# Designing an antibody against a bacterial DUF4314 protein

A lone arginine sits among the aspartates and glutamates of a site on the target, a bacterial DUF4314 domain-containing protein. The binder is an antibody Fv.

Target sequence: MSNKTSKFRPGDIVRVLNGVRDPDFQANIGGWSGKVEEVDLIEDGSWLYTIVWDQDTLSVAGDDYESECERNNLDFERIYLEEKDLELIIISGSDNNDSFLA

Starting design: VH: EVQLQESGPSLVKPSQTLSLTCSVTGDSITNGKWSWIRKFPGNKLEYMGYISSGGSTNYHPSLKSRISITRDTSKNQYYLQLNSVTTEDTATYYCARPSLQYWGQGTSVTVSS VL: DIVLTQSPATLSVTPGDSVSLSCRASQSVRIFLHWYQQKSHESPRLLIKYISYSLSGIPSRFSGSGSGTDFTLSINSVETEDFGMYFCQQKRFKPSTFGGGTKLEIK

In silico complex, binder last:
């Protein structure tokens, strides 16, 4: 993979693959979904994705996840994940609503 | 290209409210995070807070009781309001685009009697 | 809050010298460490993000390295245009914080 082209682009809707855990809390985040906000190339040539969680995901994560993030001074609305942890999905009719998940 | 420009008073009296405007061109303020950052005399930088794409805000804990960041999407502007200012709020105030790659020119604000 | 300690506070050099600027975090910020340059009467300029990724248009003489809590900005063969302030920033934890800065000045 020597190409500098990312698999996902800002605005894409992605889902976290099964078995993936939050890098800060080790919480199970498999199946969580959101919109790609930023895409950055980092030191080893890999892509880092900033993902804003959608409303369904925030509902599933619940108050416990939000409280844990706040206790640890972390942003509960978004996460940074690598390309290998994500898959592209298409969610009809949800694109305009994703900006309101926070 | 994205451009940000701060505007507002250069002098504010203690106990008053500091109000600043960031006018944005080249992108919609409903995309990404839009921040306020200030630089104190002595070259110390402080990340004051942001307004997210969805309109939610995040504030520095030390400012939380007196800061407000709001926006007007029809004008493509976002705003800083800092209540009950003291001379310690004297600084250059910047508005900035997410990732901090784009910055306004900065506006110098002095808090003095 | 995460404290970023930059050293030295002032670094006096002759153009052509190579230098290293240090940033140490009070706890691990993983890869979420960025470097800014600010020249007199200018806005900050993002040089390096995520430890070592140089933005488009940044001269190749700037490079970043480090991990976790210890980070370095290197300037190979300082040019006269490089004098000014350099700040590190962490974005792992809220609030995002900056280091106290290193002033790079002409000897």
């Amino acid at each position: 993979m020597s190409n500098k082209t990312s698999k996902f682009r800002p605005g894409d809707i992605v889902r976290v693959l099964n078995g993936v855990r939050d890098p800060d809390f080790q919480a199970n985040i498999g199946g969580w979904s959101g919109k790609v906000e930023e895409v950055d190339l980092i030191e080893d040539g890999s892509w880092l994705y900033t993902i804003v969680w959608d409303q369904d995901t925030l509902s599933v994560a619940g108050d416990d996840y939000e409280s844990e993030c706040e206790r640890n001074n972390l942003d509960f609305e978004r996460i940074y994940l690598e390309e290998k942890d994500l898959e592209l999905i298409i969610i009809s009719g949800s694109d305009n609503n994703d900006s309101f998940l926070a | 290209e994205v451009q940000l420009q701060e505007s507002g008073p250069s002098l504010v009296k203690p106990s008053q409210t500091l109000s600043l405007t960031c006018s944005v061109t080249g992108d919609s303020i409903t995309n990404g995070k839009w921040s306020w950052i200030r630089k104190f005399p002595g070259n110390k930088l402080e990340y004051m807070g942001y307004i997210s794409s969805g309109g939610s805000t995040n504030y520095h804990p030390s400012l939380k009781s007196r800061i407000s960041i709001t926006r007007d999407t029809s004008k493509n502007q976002y705003y800083l309001q800092l209540n009950s200012v003291t001379t310690e709020d004297t600084a250059t105030y910047y508005c900035a685009r997410p990732s901090l790659q784009y910055w306004g020119q900065g506006t110098s604000v002095t808090v003095s009697s | 809050d995460i404290v970023l300690t930059q050293s030295p506070a002032t670094l006096s050099v002759t153009p052509g010298d190579s230098v290293s600027l240090s940033c140490r975090a009070s706890q691990s910020v993983r890869i979420f460490l960025h470097w800014y340059q600010q020249k007199s009467h200018e806005s900050p300029r993002l040089l390096i993000k995520y430890i070592s990724y140089s933005l488009s248009g940044i001269p190749s003489r700037f490079s970043g390295s480090g991990s976790g809590t210890d980070f370095t900005l290197s300037i190979n063969s300082v040019e006269t245009e490089d004098f000014g302030m350099y700040f590190c920033q962490q974005k792992r934890f809220k609030p995002s914080t900056f280091g106290g800065g290193t002033k790079l000045e002409i000897k």

Every structure here, and every gain or loss, is computed rather than measured. Numbering runs sequentially along each chain. Binder residues are labelled heavy-chain or light-chain; all others are the target's. Each variant is compared with its parent, the best design so far.

## Variant 1

Heavy-chain G54 has no stable contact, while light-chain R92 forms a salt bridge with D24. What follows from heavy-chain G54->S / light-chain R92->H?

Predicted affinity falls, and no reliable pose emerges. Histidine is mostly neutral, so losing the charge beside D24 may be responsible.

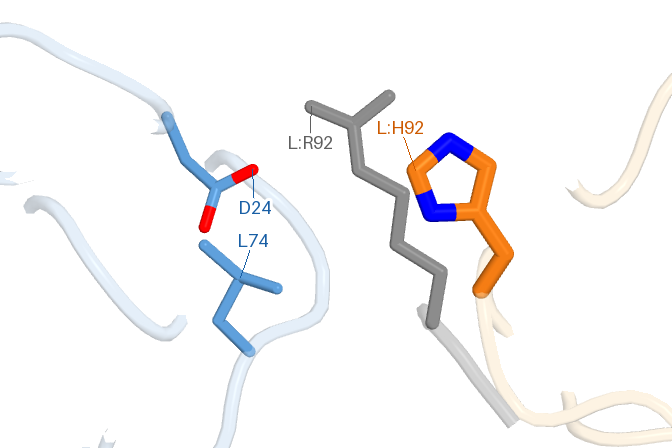
Light-chain R92->H, with the old side chain gray, the new one orange, and target D24 and L74 blue. Throughout, dashed lines are the polar contacts of just the one model drawn; the description keeps to bonds found in a majority of the models.

## Variant 2

Light-chain Y50 hydrogen-bonds to D40 and lies against D40, I42 and L48. Heavy-chain G32 grazes E37, and light-chain S52 grazes E43. How does heavy-chain G32->D / light-chain Y50->V / light-chain S52->Y fare?

It scores below the parent and cannot be placed confidently. Valine may be too short to replace the ring, and aspartate could repel E37.

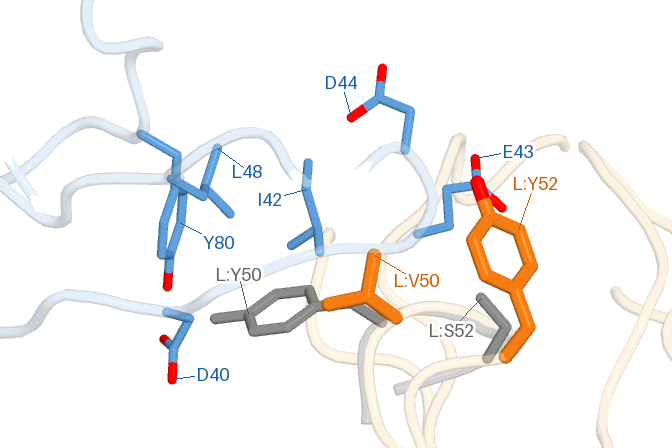
Light-chain Y50->V / S52->Y, overlaid on the parent's pose, with D40, I42, E43 and L48.

## Variant 3

Light-chain F32 rests on Y80, and light-chain S52 brushes E43. What does light-chain F32->Y / S52->R do?

The pair is predicted to be harmful. With the pose uncertain, contacts cannot explain why.

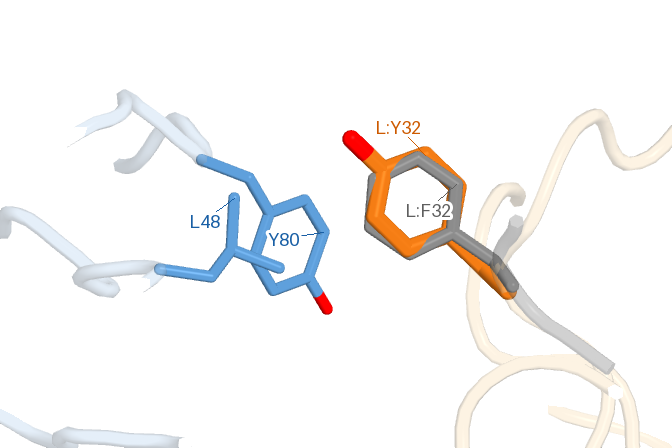
Light-chain F32->Y with L48 and Y80.

## Variant 4

Heavy-chain S56 hydrogen-bonds to E77, while light-chain F32 and Y53 touch target Y80 and L41, respectively. What about heavy-chain S56->R / light-chain F32->R / light-chain Y53->P?

This variant is predicted to bind more weakly, with no dependable pose. Lost aromatic packing or a proline-strained loop could contribute, though no edit is isolated.

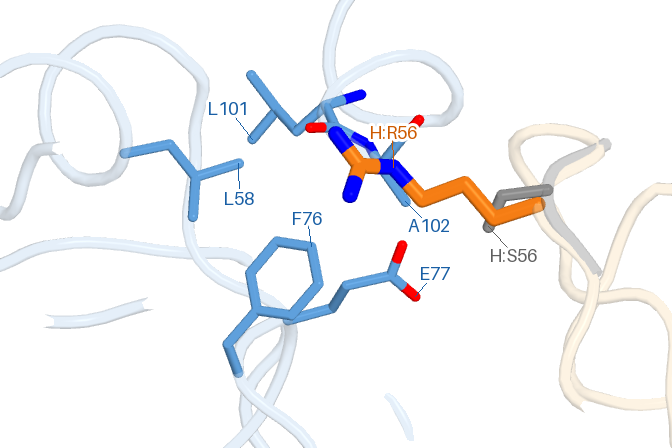
Heavy-chain S56->R, overlaid on the parent's pose, with F76 and E77.

## Variant 5

Heavy-chain K33 lies against the like-charged R78, and light-chain Y53 against L41. Light-chain K94 touches N73 and D75, sharing a backbone hydrogen bond with N73. How does heavy-chain K33->R / light-chain Y53->H / light-chain K94->R compare?

Predicted affinity rises, making this the parent. Heavy-chain R33 adds salt bridges to D75 and E77, light-chain R94 pairs with D75, and light-chain H53 hydrogen-bonds to the L41 backbone. Arginine's longer, broader side chain plausibly reaches carboxylates that lysine misses, but the edits share the credit.

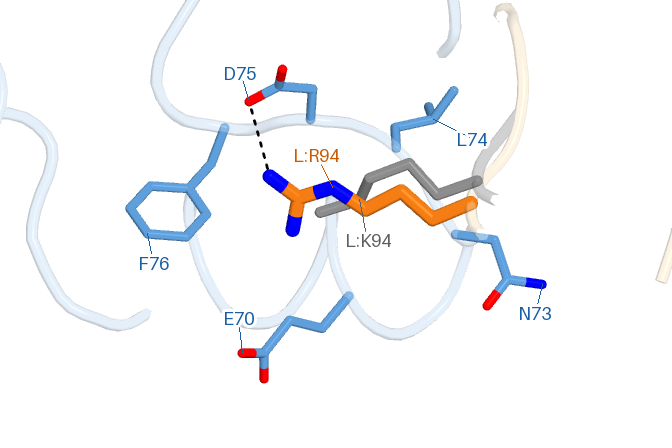
Light-chain K94->R with E70, N73, L74 and D75.

## Variant 6

Heavy-chain G32 only skims E37, and light-chain K91 has no lasting contact. What comes of heavy-chain G32->F / light-chain K91->D?

The variant is predicted to bind far more tightly, and both edits carry forward. Heavy-chain F32 lies against E37 and hydrogen-bonds to it through its own backbone. Light-chain D91 just reaches R78 and Y80. Either the E37 contact or the charge reversal near R78 could explain the gain.

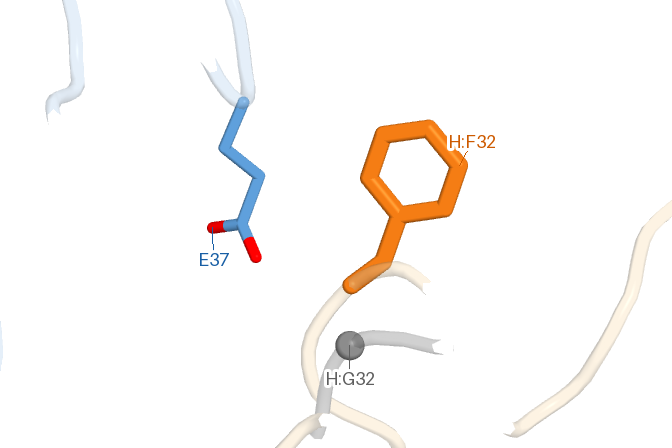
Heavy-chain G32->F with E37.

## Variant 7

Heavy-chain D27 makes no steady contact, whereas light-chain Y50 covers D40, I42 and L48. What is the effect of heavy-chain D27->I / light-chain Y50->K?

Predicted affinity falls sharply, and the pose is unresolved. Lysine complements D40 in charge but probably covers the hydrophobic I42 and L48 poorly.

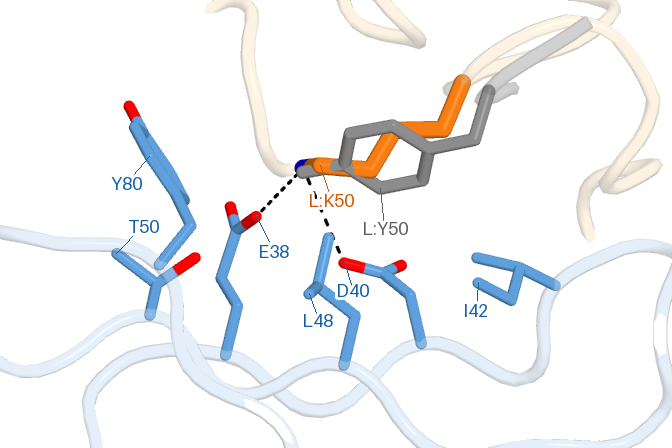
Light-chain Y50->K with D40, I42 and L48.

## Variant 8

Heavy-chain S28 lacks a stable contact, heavy-chain F32 engages E37, and light-chain Y50 covers D40, I42 and L48. Where does heavy-chain S28->R / heavy-chain F32->W / light-chain Y50->S land?

It scores far below the parent. In a shifted pose, heavy-chain W32 touches P10 and E37 without the backbone hydrogen bond, and neither other edited residue holds a contact. Light-chain D91 gains a salt bridge to R78, but light-chain I31 leaves I42. Uncovering the hydrophobic patch is a likely cost.

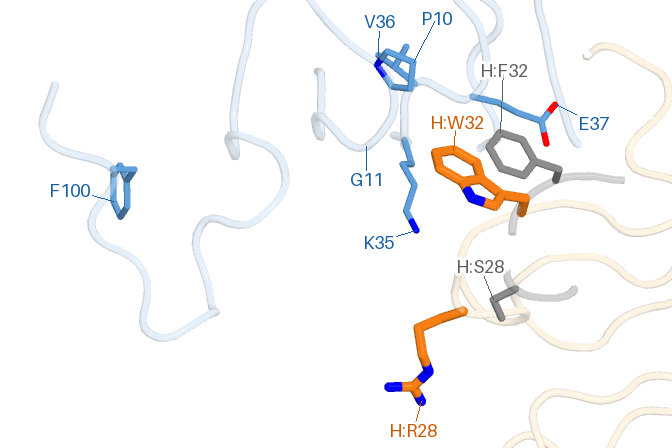
Heavy-chain F32->W / S28->R with P10 and E37.

## Variant 9

Heavy-chain R33 pairs with D75 and E77 alongside R78, and light-chain Y50 sits on D40, I42 and L48. What happens with heavy-chain R33->V / light-chain Y50->R?

The edits are predicted to be very harmful, leaving no trustworthy pose. Salt bridges and ring packing are presumably lost together.

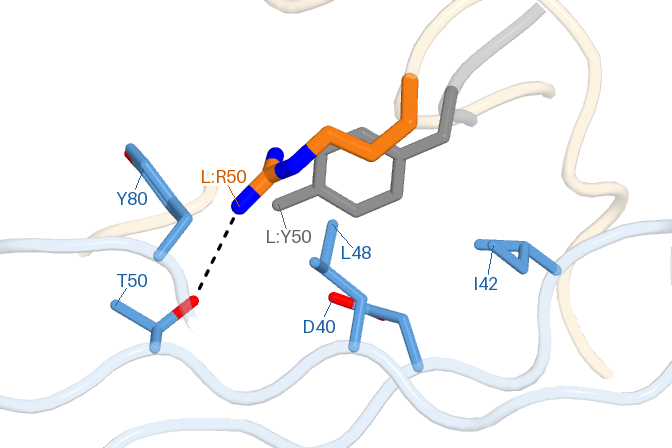
Light-chain Y50->R with D40, I42 and L48.

## Variant 10

In the parent, light-chain H53 touches L41 and hydrogen-bonds to its backbone, while light-chain R94 bonds to the backbones of N73 and L74. How does light-chain H53->K / R94->K perform?

Predicted affinity falls, although light-chain K53 forms a salt bridge with D40 and light-chain K94 with D75. Losing the L41 and L74 hydrogen bonds, plus the packing of light-chain I31 against I42, may outweigh those gains.

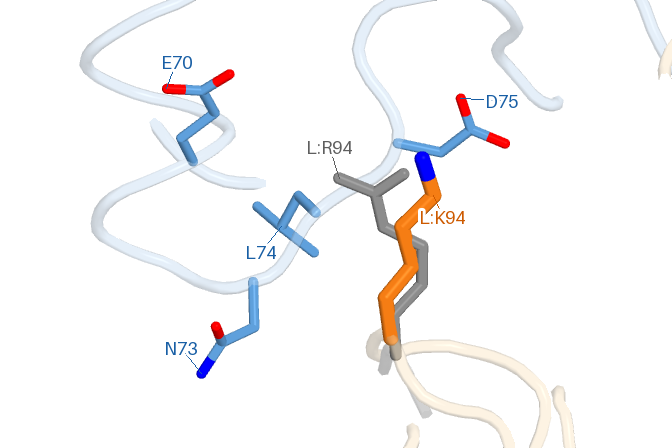
Light-chain R94->K with N73, L74 and D75.

## Variant 11

Heavy-chain D27 has no regular partner, heavy-chain F32 engages E37, and heavy-chain S56 hydrogen-bonds to E77. What results from heavy-chain D27->S / F32->G / S56->R?

The variant scores above the parent and replaces it. Heavy-chain R56 forms salt bridges with E66 and E77 and leans on F76. Elsewhere, heavy-chain S52 bonds to E77, heavy-chain R97 pairs with E38, and light-chain R94 with E70.

The new arginine plausibly helps, though it also appears with different companions in the lower-scoring variant 4. Heavy-chain G32 keeps the backbone bond to E37, suggesting that the phenylalanine ring is dispensable.

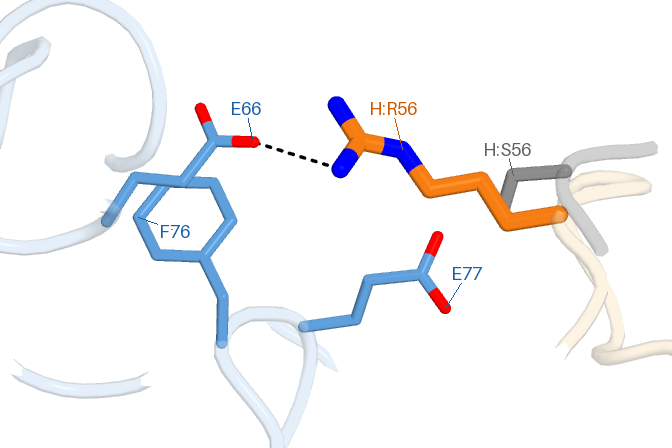
Heavy-chain S56->R with E66, F76 and E77.

## Variant 12

Heavy-chain R33 now pairs with D75 beside R78, and light-chain Y50 still covers D40, I42 and L48. What does heavy-chain R33->S / light-chain Y50->W bring?

Predicted affinity falls steeply, with no settled pose. Serine cannot form the salt bridge and tryptophan may be too bulky, but their effects cannot be separated.

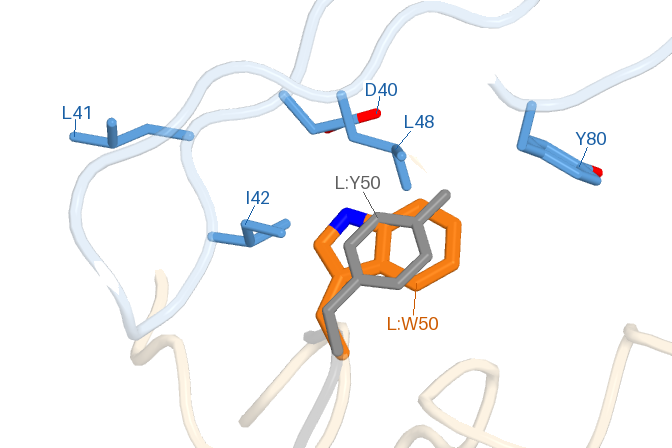
Light-chain Y50->W with D40, I42 and L48.

## Variant 13

Heavy-chain G32 bonds to E37, light-chain F32 meets Y80, and light-chain Y50 spans D40, I42 and L48. How does heavy-chain G32->S / light-chain F32->Y / light-chain Y50->R turn out?

It is predicted to bind much more weakly. Heavy-chain S32 touches E37, light-chain Y32 adds a hydrogen bond to D24, and light-chain R50 lies on L48 and Y80. The pose moves, and some contacts with E77 and L41 disappear. Light-chain Y50 may therefore help seat the whole antibody.

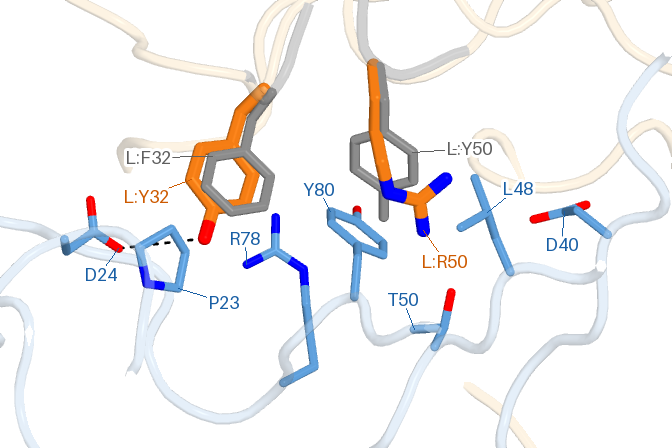
Light-chain Y50->R / F32->Y, with the parent overlaid on the new pose, beside D24, L48 and Y80.

## Variant 14

Salt bridges join heavy-chain R33 to D75, heavy-chain R56 to E66 and E77, and light-chain R94 to E70. What follows from heavy-chain R33->Q / heavy-chain R56->S / light-chain R94->L?

The combination is predicted to be strongly harmful. Heavy-chain Q33 hydrogen-bonds to R78, heavy-chain S56 to E77, and light-chain L94 keeps the backbone bond to N73. Neutral contacts apparently cannot replace those charge pairs.

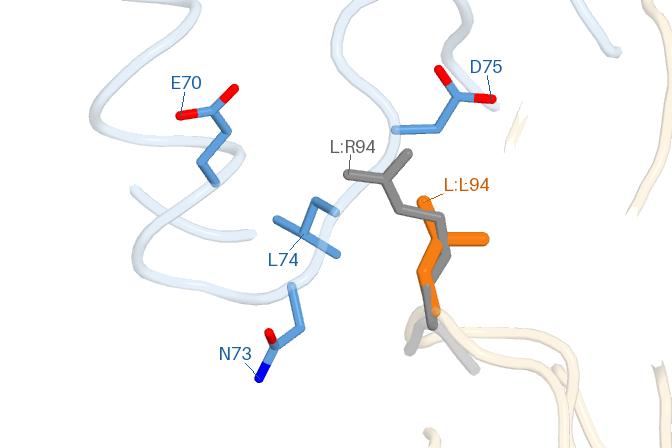
Light-chain R94->L with E70, N73 and D75.

## Variant 15

Heavy-chain R33 pairs with D75, light-chain F32 rests on Y80, and light-chain R94 engages E70 and N73 through D75. What about heavy-chain R33->E / light-chain F32->Y / light-chain R94->T?

This variant scores far below the parent and lacks a credible pose. Glutamate probably repels D75 and E77, while threonine offers E70 no charge.

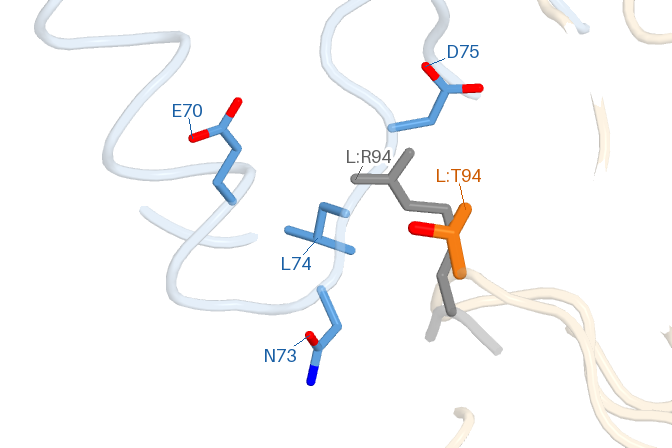
Light-chain R94->T with E70, N73, L74 and D75.

## Variant 16

Heavy-chain R56 pairs with E66 and E77, light-chain R92 with D24, and light-chain R94 with E70. How does heavy-chain R56->S / light-chain R92->H / light-chain R94->K compare?

Predicted affinity falls a long way. Heavy-chain S56 and light-chain H92 trade salt bridges for hydrogen bonds to E77 and D24, and light-chain K94 misses E70. Heavy-chain contacts with E37 and E38 also thin out, suggesting a generally looser interface.

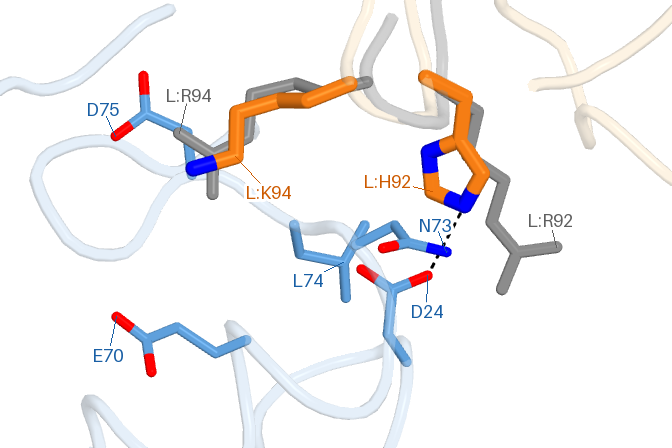
Light-chain R94->K / R92->H with D24, E70 and L74.

## What this target wants

Variant 11 is the best design and is predicted to bind far more tightly than the start. It carries heavy-chain D27->S / K33->R / S56->R and light-chain Y53->H / K91->D / K94->R.

Final design: VH: EVQLQESGPSLVKPSQTLSLTCSVTGSSITNGRWSWIRKFPGNKLEYMGYISSGGRTNYHPSLKSRISITRDTSKNQYYLQLNSVTTEDTATYYCARPSLQYWGQGTSVTVSS VL: DIVLTQSPATLSVTPGDSVSLSCRASQSVRIFLHWYQQKSHESPRLLIKYISHSLSGIPSRFSGSGSGTDFTLSINSVETEDFGMYFCQQDRFRPSTFGGGTKLEIK

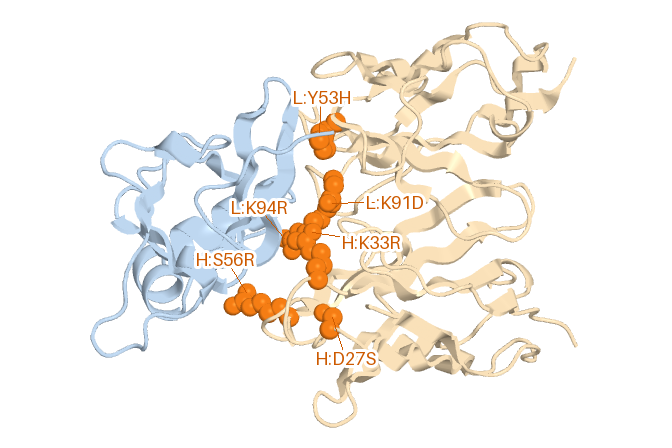
The final complex, with the target pale blue, the binder pale orange, and side chains that differ from the start as orange spheres.

The predictions favor arginines facing the target's acids: heavy-chain R33 at D75, heavy-chain R56 at E66 and E77, heavy-chain R97 at E38, light-chain R94 at E70, and light-chain R30 and R92 at D24. Near the target's lone R78, light-chain D91 may suit better than lysine.

They also favor packing the hydrophobic side chains of the strands, with light-chain Y50 and I31 over target I42 and L48, light-chain F32 on Y80, and light-chain H53 on L41.

Because edits always come in groups, each position's role remains an inference. Still, the predictions argue against swapping the interface arginines for shorter, neutral or acidic residues, and against replacing light-chain Y50, even with a positive charge beside D40.